Mutating a nanobody against a Methylorubrum methyltransferase

This site on a class I SAM-dependent methyltransferase from Methylorubrum poses a mixed chemical problem. Aromatic and aliphatic side chains lie beside amides, charged groups and exposed backbone, so a binder has to cover a greasy surface without stranding the polar groups around it. The binder here is a nanobody of 115 residues. All structures and changes in binding come from computer prediction, and none is measured at the bench.

Target sequence: MSDRFSHSGRDYKLILKDIHDFMQPKTYLEIGTREGYTLALASCDSIAVDPFFVIEGNPVGKRKKTFYFQTTSDDFFKNNDPELVLKDKLDFCFLDGLHEWETLLRDFIDTEKCCNKNSIIAVHDCFPSDAAMASRADNGGWWTGDVWKLIPVLKQYRPDLNLFMIDAPPTGLLLITNLNPGSKKLGDEYFSIVQEWRDIELANYGLDKLFSDAQLIPTSSIERREDMSRYFWIS

Starting nanobody: QVQLQESGGGLVQPGGSLRLSCAASGSTSSINIAGWYRQPPGKQREWVATIFLSGSTLYADSVKGRFAISRDNAKNTVYLQMNDLKPEDTAVYYCNAFVGGKKSWGQGTQVTVSS

Co-folded model of the target and the binder:
């Protein structure tokens, strides 16, 4: 049983940049913007959500419109409709907010409702390098929280989704497509799913099991525009 | 070591059909994302179709409506049903798949569409 897994290849931000550059989304949503380093990669009309922004650099970037919401993701979705804000469905979304998997699950459910079938939802931190990194509490090192639980939950409850699980430093990158904005599966079963997974720790679930089941894809397989167009189809 | 083996190629008349198969061996892991590519004589290899583990598919415009990619996970095999074949479809067809986290290529199978 392995106590540690190292990610190789291209940093996840380069993959996000390639999606912005090659797939040309018209709309973008980011949850967990904080300093704005990943938001800076976007060139389209965008929504940024974070309860505590600490934006570094140019807050406008290369975008014509950026809508900043300093609030939790739950309150954002409760009080706002991304489609009304951007005047279109979401093409590309990046979920990197609170490192608690229940919040990530709700963010996914809420975000998917606002997308098209061919939209891309990217999720950070689902492939931690060791069990300590995946603890519920921040332990002072690289910290992912328990968001890894999204992977087995989506595989079990939403086998219709395309999960493109990428071996991208530092803690992997999940790309989700073939969305179903009308699906009620996760929402209807939300509380039973949370109860089932609440007390499962990665150390007991098994780091080896997570990674062998995921079969991560190397970043070299999606580094060119033609690679992206063979797997993703935003428009 | 994962090995992908294509089969089902051959000579066929225009308007005819062929079914290509791509079987994975040498691994306990299932085929994840898979695809078909082809290399026409004297030209670069070009993408034909992709199939995801979910069963969803993508096709190059030149083959839409004529070709169908499918999979049988129990046999760890991917198929390409090619209908209404045209001389332009003449090529070596290559299977490509992610198995056990690695992208592998088959050796290729020749498809010739000729009267």
């Amino acid at each position: 049983m392995s106590d540690r897994f190292s990610h190789s290849g291209r940093d996840y931000k380069l993959i996000l940049k390639d999606i912005h550059d090659f797939m040309q989304p018209k709309t973008y949503l980011e949850i967990g913007t904080r300093e704005g380093y990943t938001l800076a990669l976007a060139s389209c009309d965008s929504i940024a959500v974070d309860p505590f922004f600490v934006i570094e650099g140019n807050p406008v970037g290369k975008r014509k419109k950026t809508f900043y919401f300093q609030t939790t993701s739950d309150d954002f979705f409760k009080n706002n409709d991304p489609e009304l804000v951007l005047k279109d469905k979401l093409d590309f979304c990046f979920l990197d907010g609170l490192h608690e998997w229940e919040t990530l699950l709700r963010d996914f459910i809420d975000t998917e409702k606002c997308c098209n079938k061919n939209s891309i939802i990217a999720v950070h931190d689902c492939f931690p390098s060791d069990a300590a990194m995946a603890s519920r509490a921040d332990n002072g090192g690289w910290w992912t929280g328990d968001v890894w639980k999204l992977i087995p939950v989506l595989k079990q409850y939403r086998p219709d989704l395309n999960l493109f699980m990428i071996d991208a430093p530092p803690t992997g990158l999940l790309l989700i497509t073939n969305l179903n904005p009308g699906s009620k599966k996760l929402g209807d079963e939300y509380f039973s799913i949370v109860q089932e997974w609440r007390d499962i720790e990665l150390a007991n679930y098994g780091l080896d099991k997570l990674f062998s089941d995921a079969q991560l894809i190397p970043t070299s397989s999606i580094e060119r525009r033609e690679d992206m167009s063979r797997y993703f189809w935003i428009s | 070591q994962v090995q992908l083996q294509e089969s089902g190629g051959g000579l066929v008349q225009p308007g005819g059909s062929l079914r290509l198969s791509c079987a994975a061996s040498g691994s306990t892991s299932s085929i994840n994302i898979a695809g078909w590519y082809r290399q026409p004589p004297g030209k670069q290899r070009e993408w034909v179709a992709t199939i995801f583990l979910s069963g969803s598919t993508l096709y190059a415009d030149s083959v839409k409506g004529r070709f169908a990619i499918s999979r049988d996970n129990a046999k760890n095999t991917v198929y390409l049903q090619m209908n209404d074949l045209k001389p332009e479809d003449t090529a070596v067809y290559y299977c490509n798949a992610f198995v056990g986290g690695k992208k592998s290529w088959g050796q290729g199978t020749q498809v010739t569409v000729s009267s």

Numbering runs sequentially along each chain and follows no antibody scheme. In the starting model, the nanobody's Ile33, Phe52 and Leu58 gather around the target's Tyr231, to which Lys103 makes a hydrogen bond. The nanobody's Ser54 and Ser56 hydrogen-bond to target Asn162, while its Tyr37, Trp47 and Thr50 meet target Arg230. This design is the first baseline, meaning the best design so far, from which each mutant is made and against which it is judged.

The first mutant changes serine 56 to threonine and leucine 58 to arginine, both in CDR2. Computed binding goes down sharply. In the baseline, Ser56 bonds to target Asn162, and Leu58 lies against target Tyr231 and Trp233. The mutant cannot be placed reliably on the target, so its contacts offer no explanation, and neither mutation can be blamed alone.

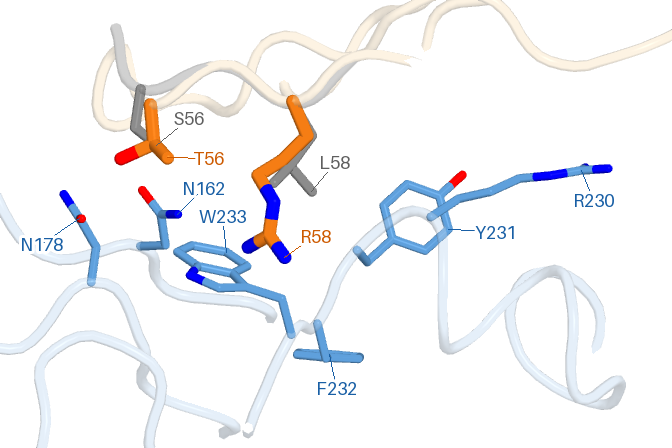
Serine 56 to threonine and leucine 58 to arginine, overlaid on the baseline pose, with old side chains in gray, new ones in orange and target residues, including Asn162, Tyr231 and Trp233, in blue. These views use one predicted model apiece and draw its polar contacts as dashes; some don't hold up in repeat predictions, and the text doesn't count them.

Changing serine 56 to aspartate, with nothing else altered, sends computed binding far down. The hydroxyl that bonds to target Asn162 gives way to a carboxylate, and no dependable pose emerges. Aspartate cannot donate a hydrogen bond from its side chain, and its charge may be unwelcome near target Asp160.

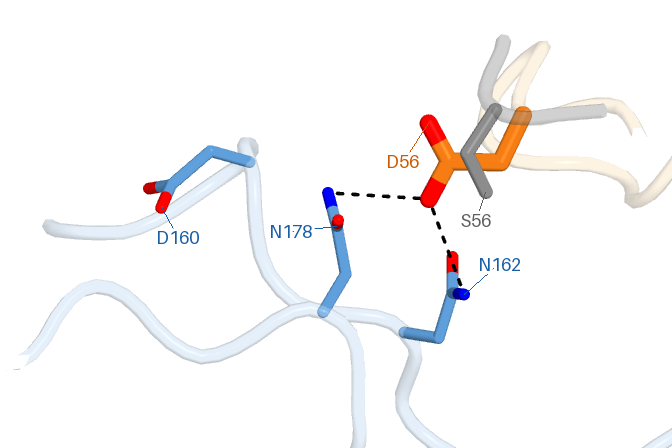
Serine 56 to aspartate, with target Asp160, Asn162 and Asn178.

In CDR3, phenylalanine 98 to isoleucine is paired with lysine 103 to glutamate, and computed binding goes up. Phe98 only grazes target Pro218 and Tyr231, whereas Ile98 settles against Leu216. Glu103 gives up the lysine's bond to target Tyr231 and finds no lasting partner. Elsewhere, the nanobody's Tyr37 gains a hydrogen bond to target Arg230, and its Leu53 meets target Gln215. A compact aliphatic side chain may fit this strand better than a ring, though the two mutations are not tested apart. Both enter the baseline.

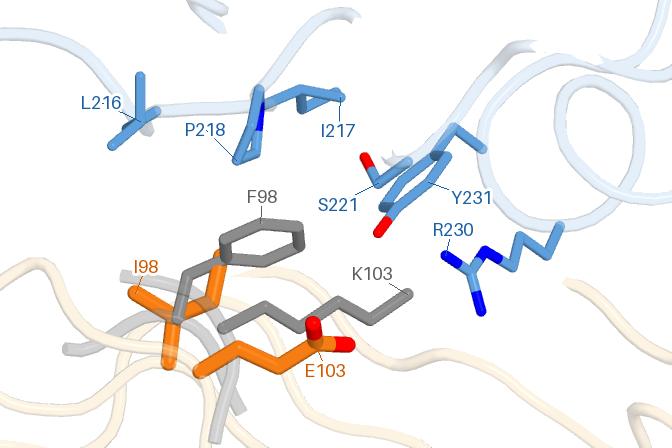
Phenylalanine 98 to isoleucine and lysine 103 to glutamate, with target Leu216, Pro218, Arg230 and Tyr231.

With phenylalanine 52 to tryptophan in CDR2 and glycine 101 to isoleucine in CDR3, computed binding drops steeply. Phe52 nestles among target Asn162, Phe164 and Tyr231, while Gly101 just brushes Leu216. Both replacements add bulk, so crowding is plausible, but the mutant's placement is too uncertain to confirm it.

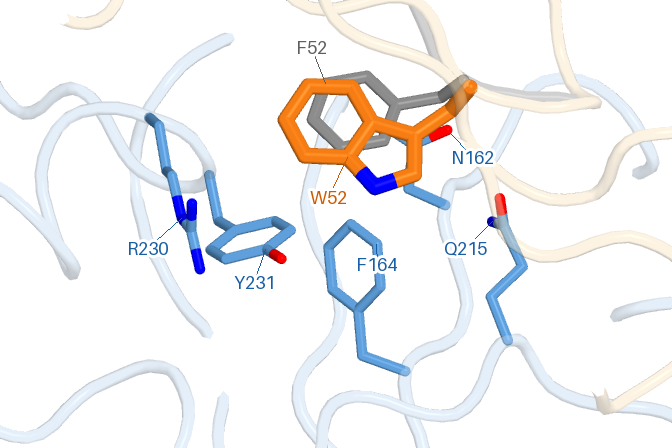
Phenylalanine 52 to tryptophan, overlaid on the baseline pose, with target Asn162, Phe164 and Tyr231.

The next mutant combines isoleucine 33 to leucine in CDR1 with serine 54 to glutamine in CDR2. Computed binding goes down. Ile33 rests on target Phe164, Gln215, Ile217 and Tyr231, and Ser54 bonds to Asn162. Shifted branching at 33 or extra length at 54 could disturb these contacts, although there is no trustworthy pose to tell which.

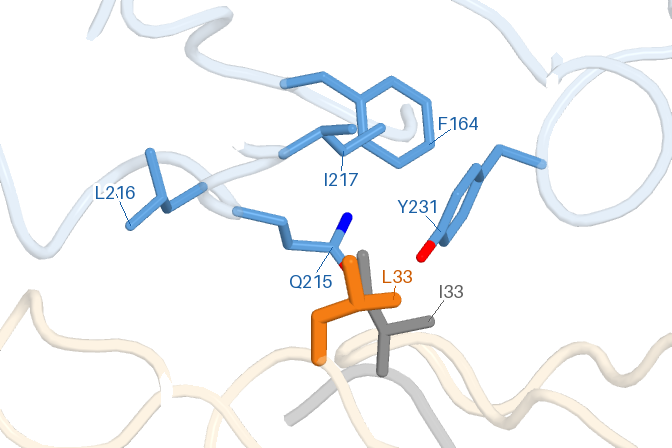
Isoleucine 33 to leucine, with target Phe164, Gln215, Ile217 and Tyr231.

Leucine 58 to arginine, now on its own, raises computed binding. In this baseline the leucine leans only on target Tyr231. Arginine keeps that contact, extends to Phe232 and hydrogen-bonds to the backbone of Ser229. Its hydrocarbon stem apparently does the leucine's job while its tip reaches a backbone carbonyl. Arg58 is carried forward. The same mutation was part of the first mutant, which shows how little a paired result on another background can say about either member.

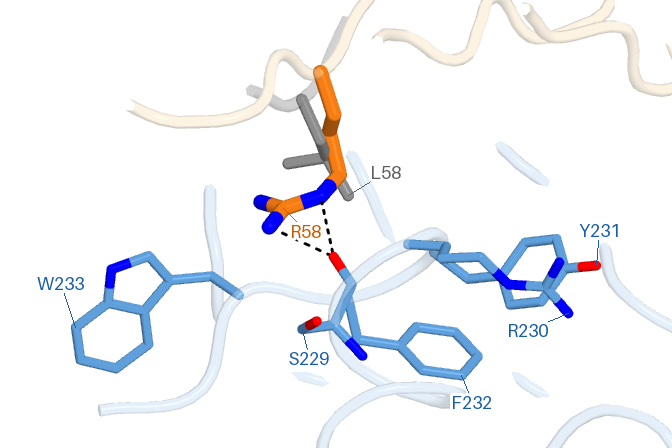
Leucine 58 to arginine, with target Ser229, Tyr231 and Phe232.

When isoleucine 33 to leucine comes with arginine 58 to glycine, computed binding goes down by a wide margin. Glycine removes the side chain that reaches target Ser229, Tyr231 and Phe232, and leucine reshapes the one that sits on Phe164 and Ile217. No clear binding mode is predicted, and either mutation could contribute.

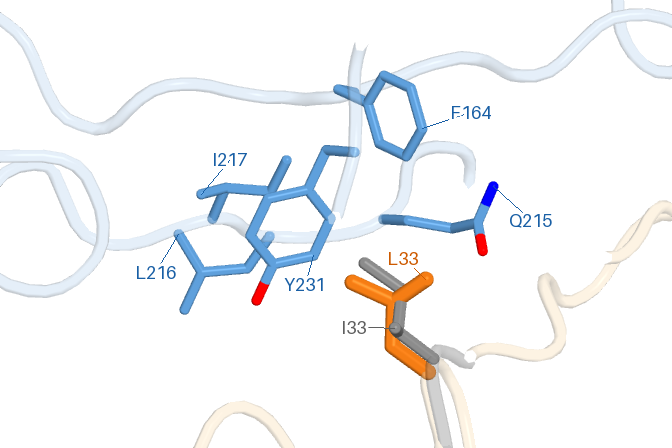
Isoleucine 33 to leucine, beside target Phe164, Ile217 and Tyr231.

The single mutation of arginine 58 to tyrosine brings a large fall in computed binding. The model no longer settles on a pose. A ring might seem suited to target Tyr231 and Phe232, but it probably cannot copy the flexible reach of arginine to the Ser229 backbone.

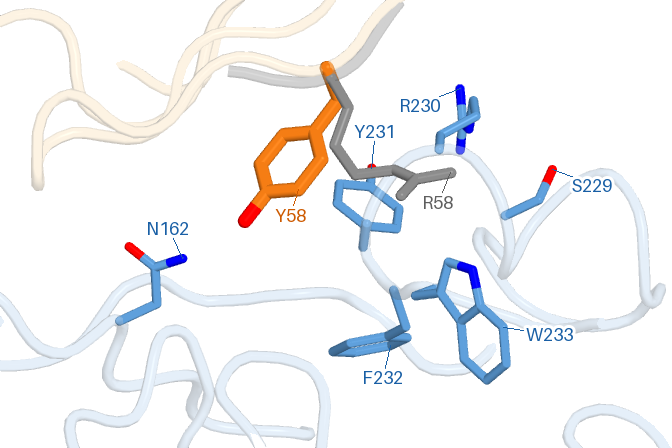
Arginine 58 to tyrosine, overlaid on the baseline pose, with target Ser229, Tyr231 and Phe232.

Serine 54 to asparagine and serine 56 to threonine together move computed binding up. Ser54 touches target Asp160 and bonds to Asn162. Asn54 keeps that bond and adds hydrogen bonds to the backbone of Pro159, Asp160 and Leu161, while Thr56 bonds to Asn162 as the serine does. An amide can both donate and accept, which suits exposed loop backbone and may explain the gain, though Asn54 is not tested alone. The baseline takes both mutations.

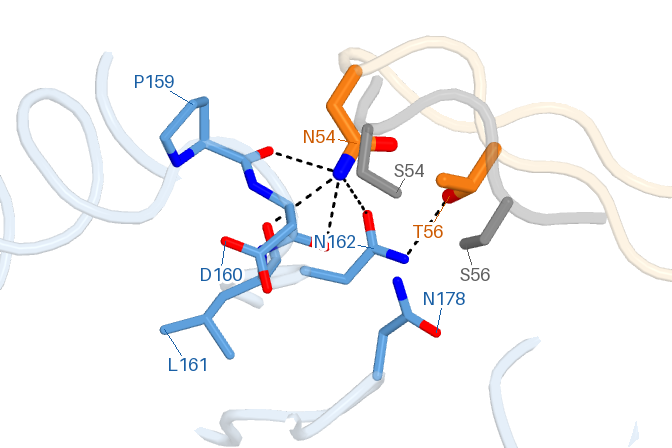
Serine 54 to asparagine and serine 56 to threonine, with target Pro159, Asp160, Leu161 and Asn162.

On mutating glycine 100 to serine in CDR3, computed binding goes up. Either residue only skims target Leu216, and the nanobody's Tyr37 loses its packing against target Arg230, so the contacts do not account for the gain. Ser100 joins the baseline.

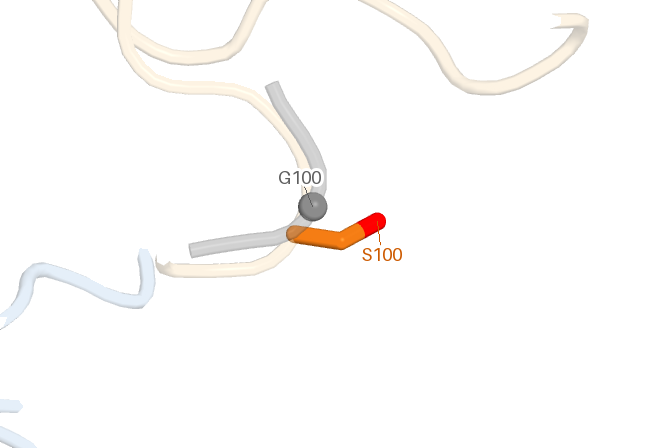
Glycine 100 to serine, with no target residue close enough to draw.

Isoleucine 98 to phenylalanine, combined with glutamate 103 to glutamine, lowers computed binding. In the current baseline, Ile98 lies on target Ile217 and Pro218, and Glu103 now forms a salt bridge with Arg230. Phe98 still finds packing, on Leu216 and Pro218, but neutral Gln103 loses the bridge and hardly reaches Pro218. In CDR2, Thr50 gains contact with target Tyr231, while Asn54 loses its bonds to the Pro159 and Leu161 backbone. The lost charge, or a shift in how the nanobody sits, could be responsible.

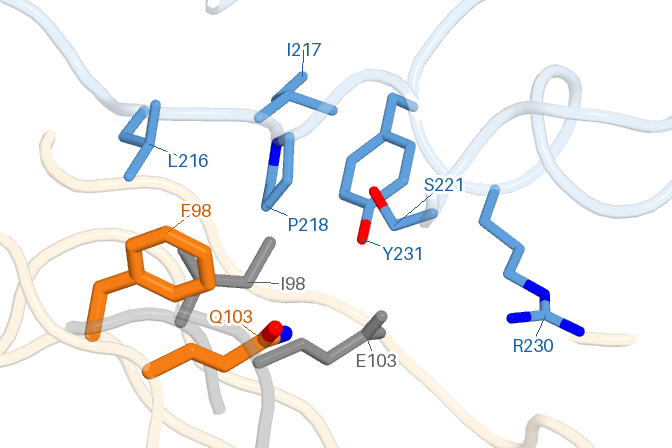
Isoleucine 98 to phenylalanine and glutamate 103 to glutamine, with target Leu216, Ile217, Pro218 and Arg230.

Another mutant carries asparagine 32 to alanine in CDR1 and arginine 58 to leucine, and its computed binding is far lower. Ala32 keeps only a trace of the asparagine's contact with target Gln215. Leu58 holds on to target Tyr231 but cannot make the arginine's backbone bonds, which in this baseline reach both Ser229 and Phe232. The nanobody's Tyr37 returns to target Arg230, but Asn96 loses its bond to that residue and Asn54 its bond to Pro159. The loss may stem from both positions.

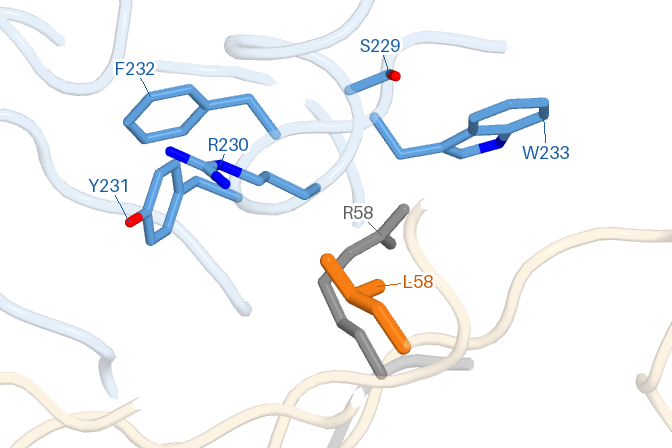
Arginine 58 to leucine, with target Ser229, Tyr231 and Phe232.

Threonine 56 to valine is then paired with arginine 58 to leucine. Computed binding goes down heavily. Valine has nearly the shape of threonine but no hydroxyl, so the bond to target Asn162 becomes faint contact with Asn162, Asn178 and Trp233. Leu58 lies against target Tyr231 and Trp233 without bonding to the backbone. At target Arg230, the nanobody again gains Tyr37 packing and loses the Asn96 bond. Nonpolar contact seems a poor substitute for hydrogen bonds along this part of CDR2.

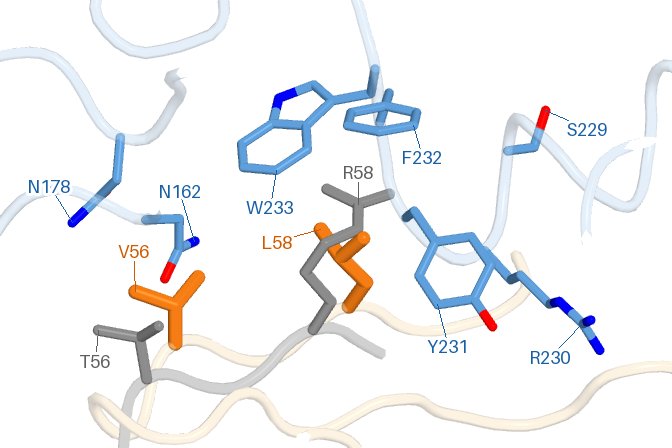
Threonine 56 to valine and arginine 58 to leucine, with target Asn162, Ser229, Tyr231 and Trp233.

Arginine 58 to threonine, as a lone mutation, takes computed binding down a long way. The prediction yields no convincing arrangement of the complex. Threonine is polar, but it is probably too short to lie along target Tyr231 and reach the backbone of Ser229 and Phe232.

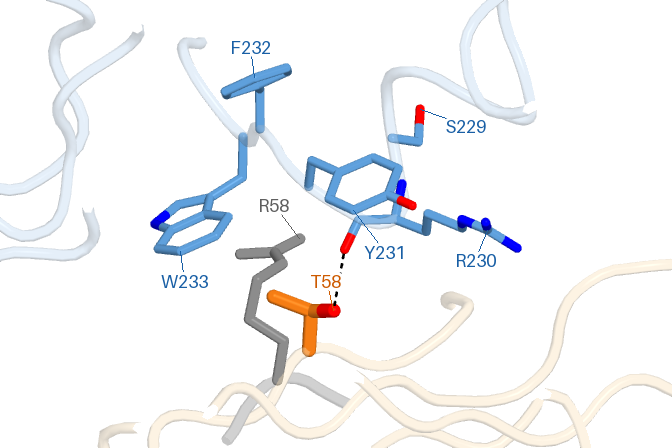
Arginine 58 to threonine, with target Ser229, Tyr231 and Phe232.

With asparagine 32 to tyrosine and isoleucine 98 to arginine, computed binding falls sharply. Asn32 rests against target Gln215, and Ile98 covers Ile217 and Pro218. A bulky ring at the first position or a charge on the nonpolar patch at the second could be the cause, but the mutant has no reliable pose from which to judge.

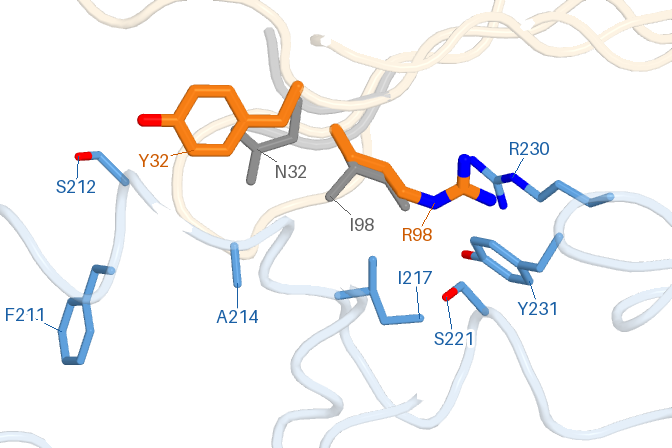
Asparagine 32 to tyrosine and isoleucine 98 to arginine, overlaid on the baseline pose, with target Ser212, Ala214, Ile217 and Arg230.

The best design overall is the baseline reached with glycine 100 to serine. It carries Asn54, Thr56, Arg58, Ile98, Ser100 and Glu103. Its computed binding is far above that of the starting nanobody, and its interface is predicted with confidence.

Final nanobody: QVQLQESGGGLVQPGGSLRLSCAASGSTSSINIAGWYRQPPGKQREWVATIFLNGTTRYADSVKGRFAISRDNAKNTVYLQMNDLKPEDTAVYYCNAIVSGKESWGQGTQVTVSS

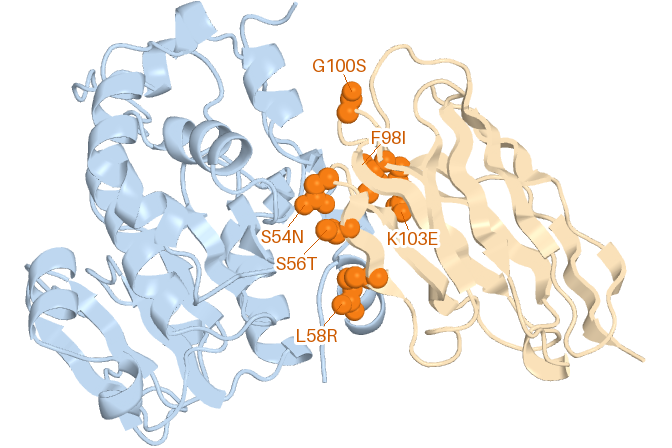
The whole final complex, with the target in pale blue, the nanobody in pale orange and the side chains that differ from the start as orange spheres.

The predictions favor a binder with a snug hydrophobic center and polar side chains that reach the target's backbone on either side. At the center, the nanobody's Ile33 and Phe52 cover target Phe164 and Tyr231. On one side, asparagine at 54 and a small hydroxyl residue at 56 engage the target from Pro159 to Asn162. On the other, arginine at 58 lies along target Tyr231 and bonds to the backbone of Ser229 and Phe232. This is the best-supported preference, since arginine outperforms leucine, tyrosine and threonine in single mutations. In CDR3, the models favor isoleucine at 98 over target Ile217 and Pro218, together with glutamate at 103 facing target Arg230, which the nanobody's Trp47, Thr50 and Asn96 also hold. Serine is preferred to glycine at 100 for no evident reason.

The predictions argue against aspartate at 56 and against giving up the long hydrogen-bond donor at 58. With less certainty, because these mutations come only in pairs, they also disfavor removing the hydroxyl at 56, enlarging 52 or 101, replacing Asn32 or Ile33, lengthening 54 to glutamine, putting a ring or a positive charge at 98, and neutralizing Glu103.